A phenylalanine sits one residue from the end of the target, an HTH LytTR-type domain-containing protein from Allomuricauda, just beyond a leucine-rich helix. The binder is a nanobody, numbered sequentially along its chain, as is the target. Every structure and binding effect here comes from computation rather than measurement.

Target: MTANNNIIVIPEGNRRHFFKSNEIDWIQADKYYVNVYSKKGRTLLRITLKKLMEILPSNFIRTNRSTLVNVNSIRMITKNKVNSTITLNNDMEISISNNYCKDLEELLFV

Starting nanobody: QVQLQESGGGLVQPGGSLRLSCAASGDLGLVLQMGWYRQAPGHQRELVAVKNVRGGTDYTESVKGRFTISRDNARKMVYLQMNSLKPEDTAVYYCNARILERGGLTYYGYDYWGQGTQVTVSS

Here is the predicted structure of the unmutated complex.
């Protein structure tokens, strides 16, 4: 049982969207919108990734220019020659670029 | 195999302070996140404070301004400084780590928990 039940409030114009922290698995920006992938499914929101990073709790990490991943949703990371692959608990695979992978590795172990 | 061991709990009067320590041992691999959770009798375990790989911290609202999480990466320790303690802070405090352990070319994710340390704040 996860113990992180913080509520994330994401603004969109005059609306507010509510998520439990561990409800969201990953987020992908696409032009002027972001796709929030959670157990509710995909939610399309008009908000920038920059603003979203200001709102999200610290358990979300950036894996490339357009993608955030909940560390609690990571099942495994497989190293590849060009890019590495993050596999989530729901078996979705997300590519992590070399720059972010290097930064993550340097930050992860101390 | 990773082991987490908490220490520093005890009995303290309201308004007092305690510093909890969590020592991590074993093959740590890549530590994505470390933190503190607590569980009072009759309640579910709740987040207290977490520090992730990017240095960010999150606190539950009831402890903001009173508790501080910190890490000593060289010694593989995480600490929780608890000031201005209140009776409602009474609970068993657990250290938690989300760790990626290497198996060949793949890192596998695991959650590790300590056994807990009792904090009692009584008048």
């Amino acid at each position: 049982m996860t113990a992180n039940n913080n509520i994330i409030v994401i603004p969109e114009g005059n609306r507010r969207h509510f998520f439990k922290s561990n409800e969201i698995d990953w987020i992908q920006a696409d032009k002027y919108y972001v796709n929030v992938y959670s157990k509710k499914g995909r939610t399309l929101l008009r908000i920038t990734l920059k603003k979203l990073m200001e709102i999200l709790p610290s358990n979300f990490i950036r894996t490339n220019r357009s993608t955030l991943v909940n560390v609690n949703s990571i099942r495994m990371i497989t190293k590849n020659k060009v890019n590495s692959t993050i596999t989530l608990n729901n078996d979705m695979e997300i590519s992590i670029s070399n720059n972010y992978c290097k930064d993550l590795e340097e930050l992860l172990f101390v | 195999q990773v082991q987490l061991q908490e220490s520093g709990g005890g009995l303290v009067q309201p308004g007092g302070s305690l510093r909890l320590s969590c020592a991590a041992s074993g093959d740590l691999g890549l530590v994505l996140q470390m933190g503190w959770y607590r569980q009072a009798p009759g309640h579910q375990r709740e987040l207290v404070a977490v520090k992730n790989v990017r240095g960010g911290t999150d606190y539950t609202e009831s402890v903001k301004g009173r508790f501080t999480i910190s890490r000593d990466n060289a010694r593989k320790m995480v600490y929780l400084q608890m000031n201005s303690l209140k009776p409602e802070d009474t609970a068993v405090y657990y250290c938690n780590a989300r760790i990626l352990e290497r198996g060949g070319l793949t890192y596998y994710g695991y959650d590790y928990w300590g056994q807990g340390t009792q904090v009692t704040v009584s008048s």

Initially, the nanobody's CDR1 leans against target Leu108 and Phe109, CDR2 hydrogen-bonds to target Ser58 in a loop, and CDR3 pairs backbone to backbone with target Arg75, Ile77 and Lys79. Each variant edits the reference, meaning the best design so far.

Problem. What follows from Arg98Gln + Gly109Val, both in CDR3?

Solution. Predicted affinity decreases, and the reference stands. Arg98 hydrogen-bonds to the backbone of target Val71 and Ile74, whereas the shorter glutamine bonds to target Asn72 instead. Val109 keeps glycine's backbone bond to target Arg75 and adds contact with Ile74 and Arg75. The lost bonds or valine's branched bulk could be responsible.

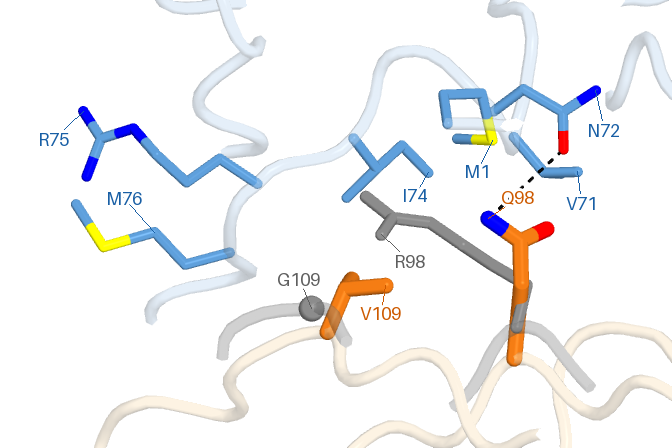
Arg98Gln + Gly109Val near target Val71, Asn72, Ile74 and Arg75, with old side chains gray, new ones orange and target residues blue. Dashes in these pictures mark polar contacts in a single prediction; the text follows the consensus of the predictions, so the two can differ.

Problem. How does Thr57Ile + Gly109Ala, in CDR2 and CDR3, fare?

Solution. It brings a predicted gain and becomes the reference. Ala109 preserves the backbone bond to target Arg75 and rests its methyl group against that residue, perhaps also steadying the loop. Ile57, like threonine, only grazes target Ser58. Binder Leu30 also gains contact with target Leu107, and binder Arg98 with target Asn72. Neither edit is isolated.

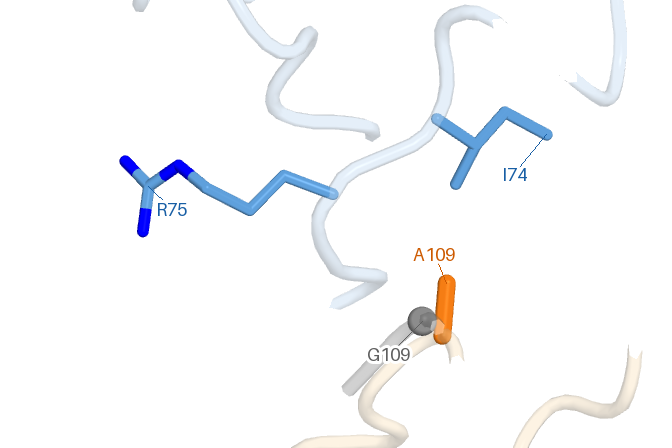
Gly109Ala beside target Ile74 and Arg75.

Problem. What does Leu28Phe + Tyr107His, in CDR1 and CDR3, do?

Solution. Predicted affinity holds level, so the reference stays. Neither side chain at binder position 28 keeps a lasting contact. His107 gives up tyrosine's packing against target Lys79 and Phe109 but retains the backbone bond to target Ile77, which may matter more than the ring.

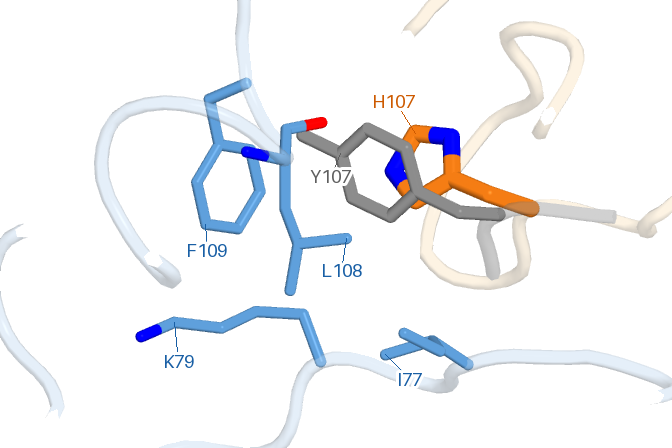
Tyr107His among target Ile77, Lys79 and Phe109.

Problem. Does Gln33Leu + Gly56Trp, in CDR1 and CDR2, change the prediction?

Solution. The predicted effect is neutral, and neither edit is kept. Binder position 33 moves from target Val71 to Asn72. Where glycine brushes target Ser58, Trp56 hydrogen-bonds to target Ser21 and Ser58 and touches Asn22, Asn59 and Asn72. However, the binder shifts, and its Asn52 loses a bond to target Ser58, so gains and losses may cancel.

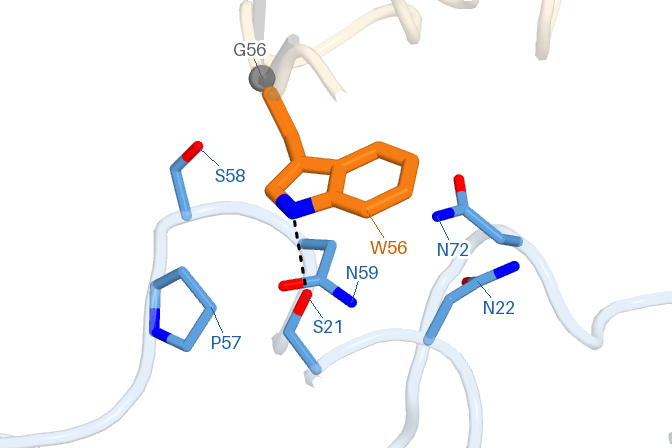
Gly56Trp near target Ser21, Asn22, Ser58 and Asn59, with the old binder laid onto the new pose.

Problem. What comes of Leu30Ala + Glu101Arg, in CDR1 and CDR3?

Solution. The pair is expected to help and is carried forward. Binder Leu30 lies against target Leu104, Leu107 and Leu108, while alanine only skims Leu108. Binder position 101 has no persistent contact before or after. The contacts do not explain the gain, though relieved crowding or the reversed charge might.

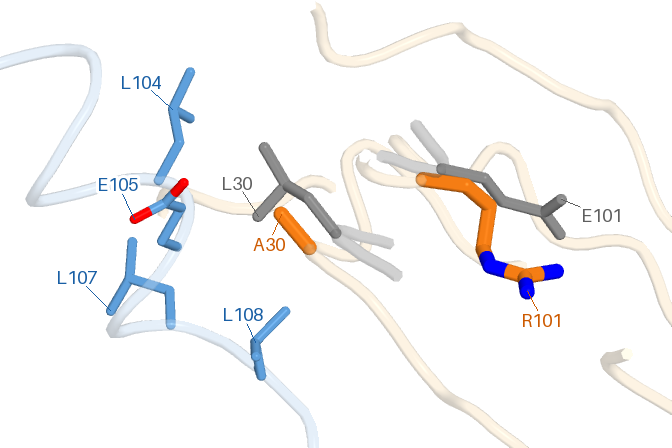
Leu30Ala + Glu101Arg with target Leu104, Glu105, Leu107 and Leu108.

Problem. How does Val31Ile + Tyr107Phe, in CDR1 and CDR3, compare?

Solution. No real change is predicted, and the reference remains. Ile31 loses valine's faint contact with target Leu108. Lacking tyrosine's hydroxyl, Phe107 gives up a hydrogen bond and packing with target Glu105, yet keeps the Ile77 backbone bond and Lys79 contact. The hydroxyl seems dispensable.

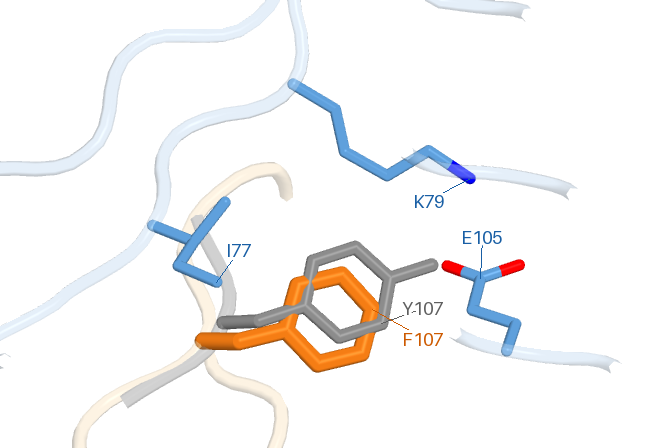
Tyr107Phe beside target Ile77, Lys79 and Glu105.

Problem. What is expected of Gly29Asp + Asp111Leu, in CDR1 and CDR3?

Solution. Predicted affinity is essentially unchanged, so both edits are dropped. Binder position 29 just grazes target Leu108 either way, and position 111 stays clear of the target. Binder Arg98 trades its bonds to target Val71 and Ile74 for one to Asn72, suggesting that those two bonds are replaceable.

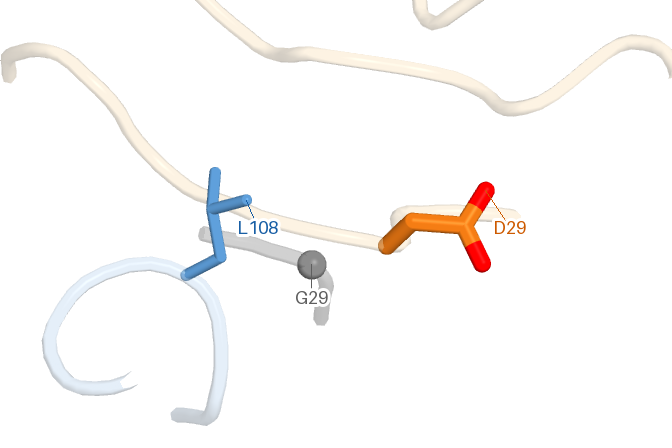
Gly29Asp near target Leu108.

Problem. Where does Asn52Asp + Arg54Gly, within CDR2, lead?

Solution. Predicted affinity decreases sharply, and the reference stands. Asn52 hydrogen-bonds to the backbone of target Ser58, but aspartate, whose side chain cannot ordinarily donate a hydrogen bond, turns to target Asn72. Gly54 replaces arginine's light contacts around target Ile61 with its own backbone bond to Ser58. The binder shifts, and its Asp58 loses contact with target Pro57 and the Ser58 backbone. Disruption of this polar network plausibly explains the loss.

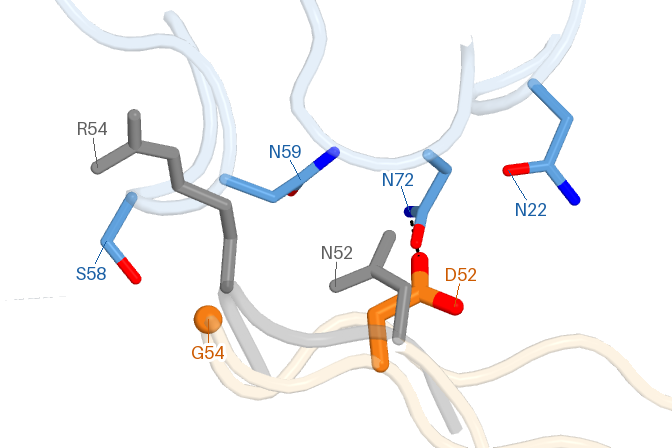
Asn52Asp + Arg54Gly near target Ser58 and Asn72, with the old binder laid onto the new pose.

Problem. What happens with Val31Ile + Leu105Asp, in CDR1 and CDR3?

Solution. The predicted effect is positive, making this the new reference. Ile31 again loses touch with target Leu108. Asp105 keeps leucine's backbone bond to target Lys79, while binder Tyr107 loses its contact with that lysine. Since Val31Ile appeared in a neutral pair, aspartate is the likelier contributor. Its charge may suit the lysine, although no salt bridge is modelled.

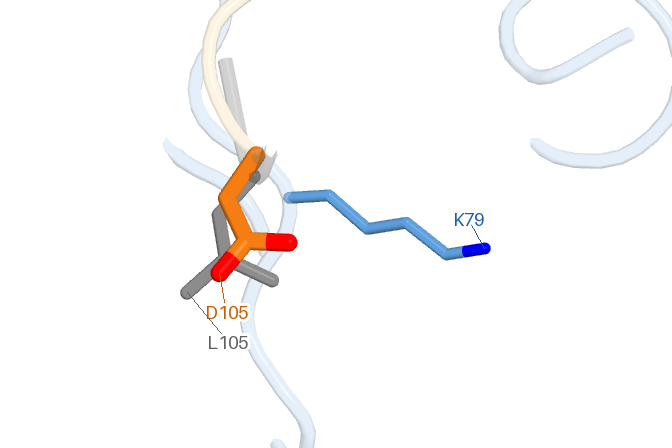
Leu105Asp beside target Lys79.

Problem. What is the effect of Val53Phe + Arg98Thr, in CDR2 and CDR3?

Solution. The prediction comes out about even, and the reference stays. Binder Val53 touches target Leu107, and the larger phenylalanine also reaches Ile61, Asp103 and Leu104. Thr98 loses all of arginine's contacts with target Val71, Asn72 and Ile74. Better coverage of the hydrophobic patch may offset that loss.

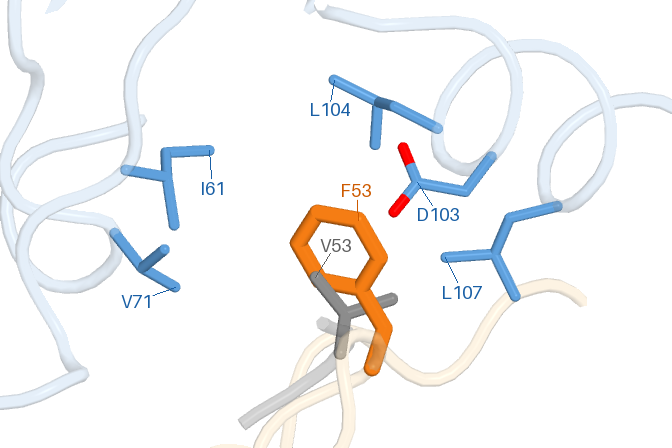
Val53Phe among target Ile61, Asp103, Leu104 and Leu107.

Problem. How does Val53Ala + Asp105Tyr, in CDR2 and CDR3, turn out?

Solution. A large predicted loss results, so neither edit is kept. Ala53 still touches target Leu107, and Tyr105 retains the backbone bond to target Lys79. Elsewhere, binder Gln33 loses target Val71, and binder Arg54 its bond to target Arg62. Less hydrophobic bulk at 53 and the missing negative charge at 105 are both possible causes.

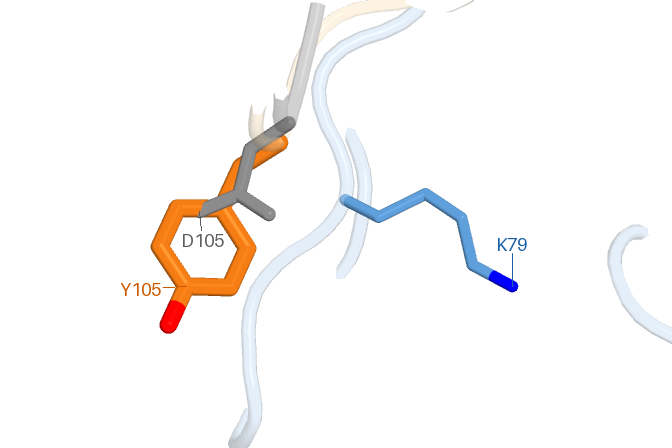
Asp105Tyr beside target Lys79.

Problem. What does Arg54Leu + Gly56Ser, within CDR2, bring?

Solution. Predicted affinity increases, and both edits join the reference. By now binder Arg54 touches target Ile61 and Leu104, bonds to the Arg62 backbone and forms a salt bridge with Asp103. Leucine keeps only the two hydrophobic contacts, perhaps covering them without the cost of partly burying a charge. Ser56 sits more closely against target Ser58 than glycine does, and binder Gln33 gains hydrogen bonds to that same serine. Either edit may contribute.

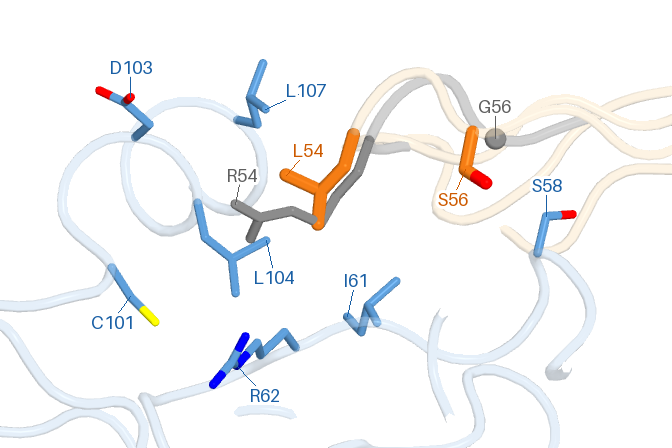
Arg54Leu + Gly56Ser with target Ser58, Ile61, Arg62, Asp103 and Leu104.

Problem. What follows from Asp58Val + Tyr107Arg, in CDR2 and CDR3?

Solution. The pair is expected to hurt badly, and the reference remains. No reliable binding arrangement emerges, so the new contacts are unknown. Binder Asp58 touches target Pro57 and hydrogen-bonds to the side chain and backbone of Ser58, which valine's side chain cannot do. Arg107 replaces a ring resting on target Phe109 with a positive charge. Either could be damaging.

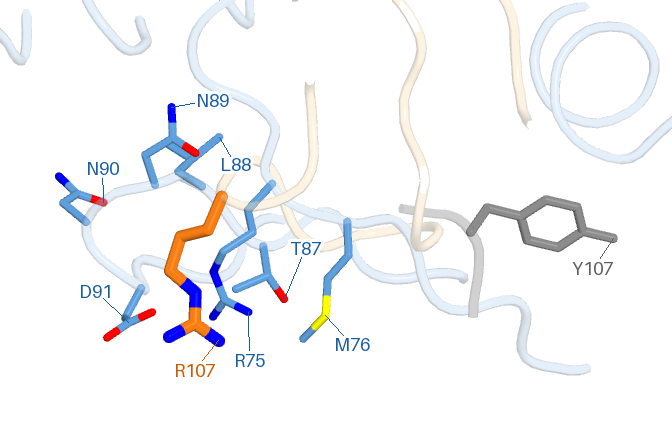
Tyr107Arg near target Arg75, Met76 and Asp91, with the variant laid onto the earlier design's pose.

Problem. How does Asp58Lys + Asp111Met, in CDR2 and CDR3, compare?

Solution. The predicted effect is strongly negative, and the reference stands. The nanobody adopts a different pose, with its Lys58 away from target Pro57 and Ser58 and merely brushing Val110. Binder position 111 remains out of contact and tolerated leucine earlier, so losing Asp58 is the likelier cause.

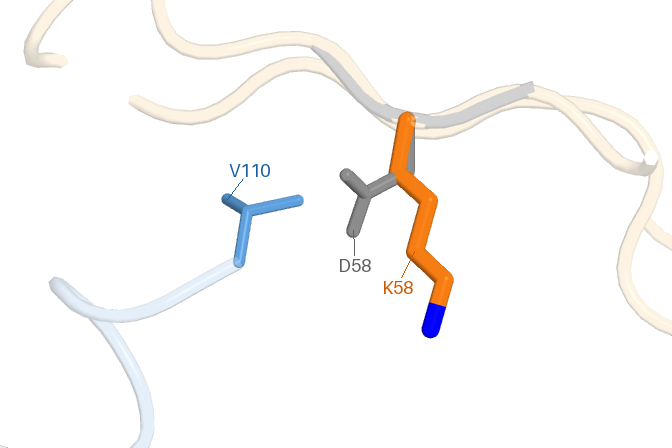
Asp58Lys near target Val110, with the old binder laid onto the new pose.

Problem. What comes of Leu100Ile + Tyr107Gly, within CDR3?

Solution. Predicted affinity hardly moves, so the reference stays. Ile100 keeps leucine's contact with target Ile77 but loses Leu108. Gly107 gives up target Phe109 yet still bonds to the Ile77 backbone. With histidine, phenylalanine and glycine all tolerated, binder position 107 appears to work mainly through its main chain.

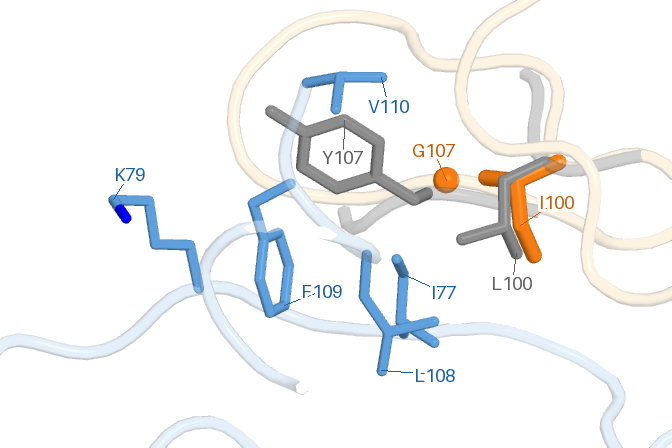
Leu100Ile + Tyr107Gly near target Ile77, Leu108 and Phe109.

Problem. What is predicted for Arg98Glu + Tyr107Arg, also within CDR3?

Solution. Predicted affinity decreases steeply, and neither edit is kept. The complex cannot be modelled reliably. Glutamate cannot replace binder Arg98 as a donor to the backbone of target Val71 and Ile74, and its charge may be unwelcome there. Arg107 again displaces the ring beside target Phe109. Both variants containing it fare poorly, but it is never tested alone.

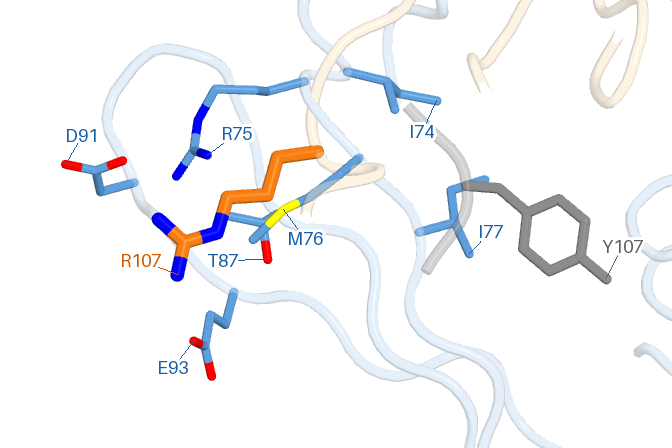
Tyr107Arg near target Arg75, Met76 and Ile77, with the variant laid onto the earlier design's pose.

Problem. What does Leu32Tyr + Leu100Ile, in CDR1 and CDR3, do?

Solution. The predicted loss is large, and the reference remains. No trustworthy pose is found. In the reference, binder Leu32 rests on target Val71, and binder Leu100 on target Ile77 and Leu108. Ile100 was tolerated in another pair, so suspicion falls on tyrosine, which may be too bulky or polar for this spot.

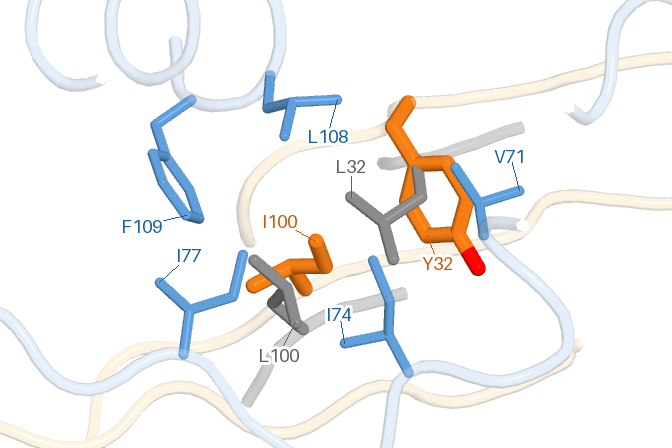
Leu32Tyr + Leu100Ile among target Val71, Ile77 and Leu108.

The best design carries Leu30Ala + Val31Ile + Arg54Leu + Gly56Ser + Thr57Ile + Glu101Arg + Leu105Asp + Gly109Ala. It has a confidently modelled interface and a large predicted gain over the start.

Final nanobody: QVQLQESGGGLVQPGGSLRLSCAASGDLGAILQMGWYRQAPGHQRELVAVKNVLGSIDYTESVKGRFTISRDNARKMVYLQMNSLKPEDTAVYYCNARILRRGGDTYYAYDYWGQGTQVTVSS

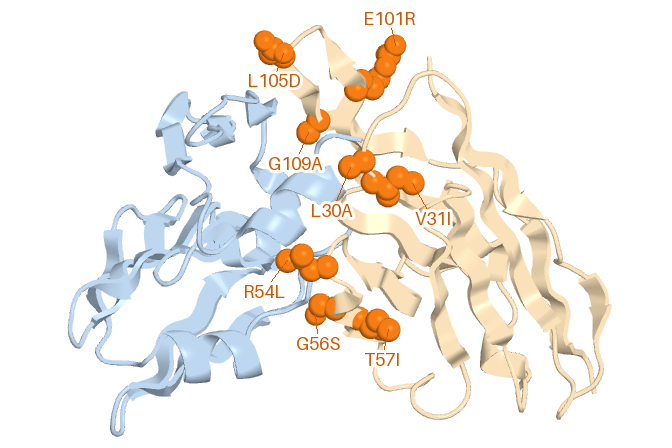
The whole final complex, with the target pale blue, the binder pale orange and side chains that differ from the start as orange spheres.

The predictions favor a binder that engages three parts of this target. The loop around target Ser58 suits hydrogen-bonding partners, supplied by binder Gln33, Asn52 and especially Asp58, with a small Ser56 alongside. The hydrophobic surface of target Ile61, Val71, Ile77, Leu104, Leu107 and Leu108 suits moderate nonpolar side chains: leucine at binder positions 32, 54 and 100, valine or possibly phenylalanine at 53, and just alanine at 30.

The edge running from target Arg75 to Lys79 takes backbone bonds from binder positions 105, 107 and 109. Here the predictions favor aspartate at 105 and alanine at 109, and accept varied uncharged residues at 107. Nearby, arginine at binder position 98 bonds to the target backbone, though it is not indispensable.

Because the edits come in pairs, the cautions are inferences. The predictions argue most against replacing binder Asp58, and also against tyrosine at binder position 32, glutamate at 98, arginine at 107, and the pairs Asn52Asp + Arg54Gly and Val53Ala + Asp105Tyr.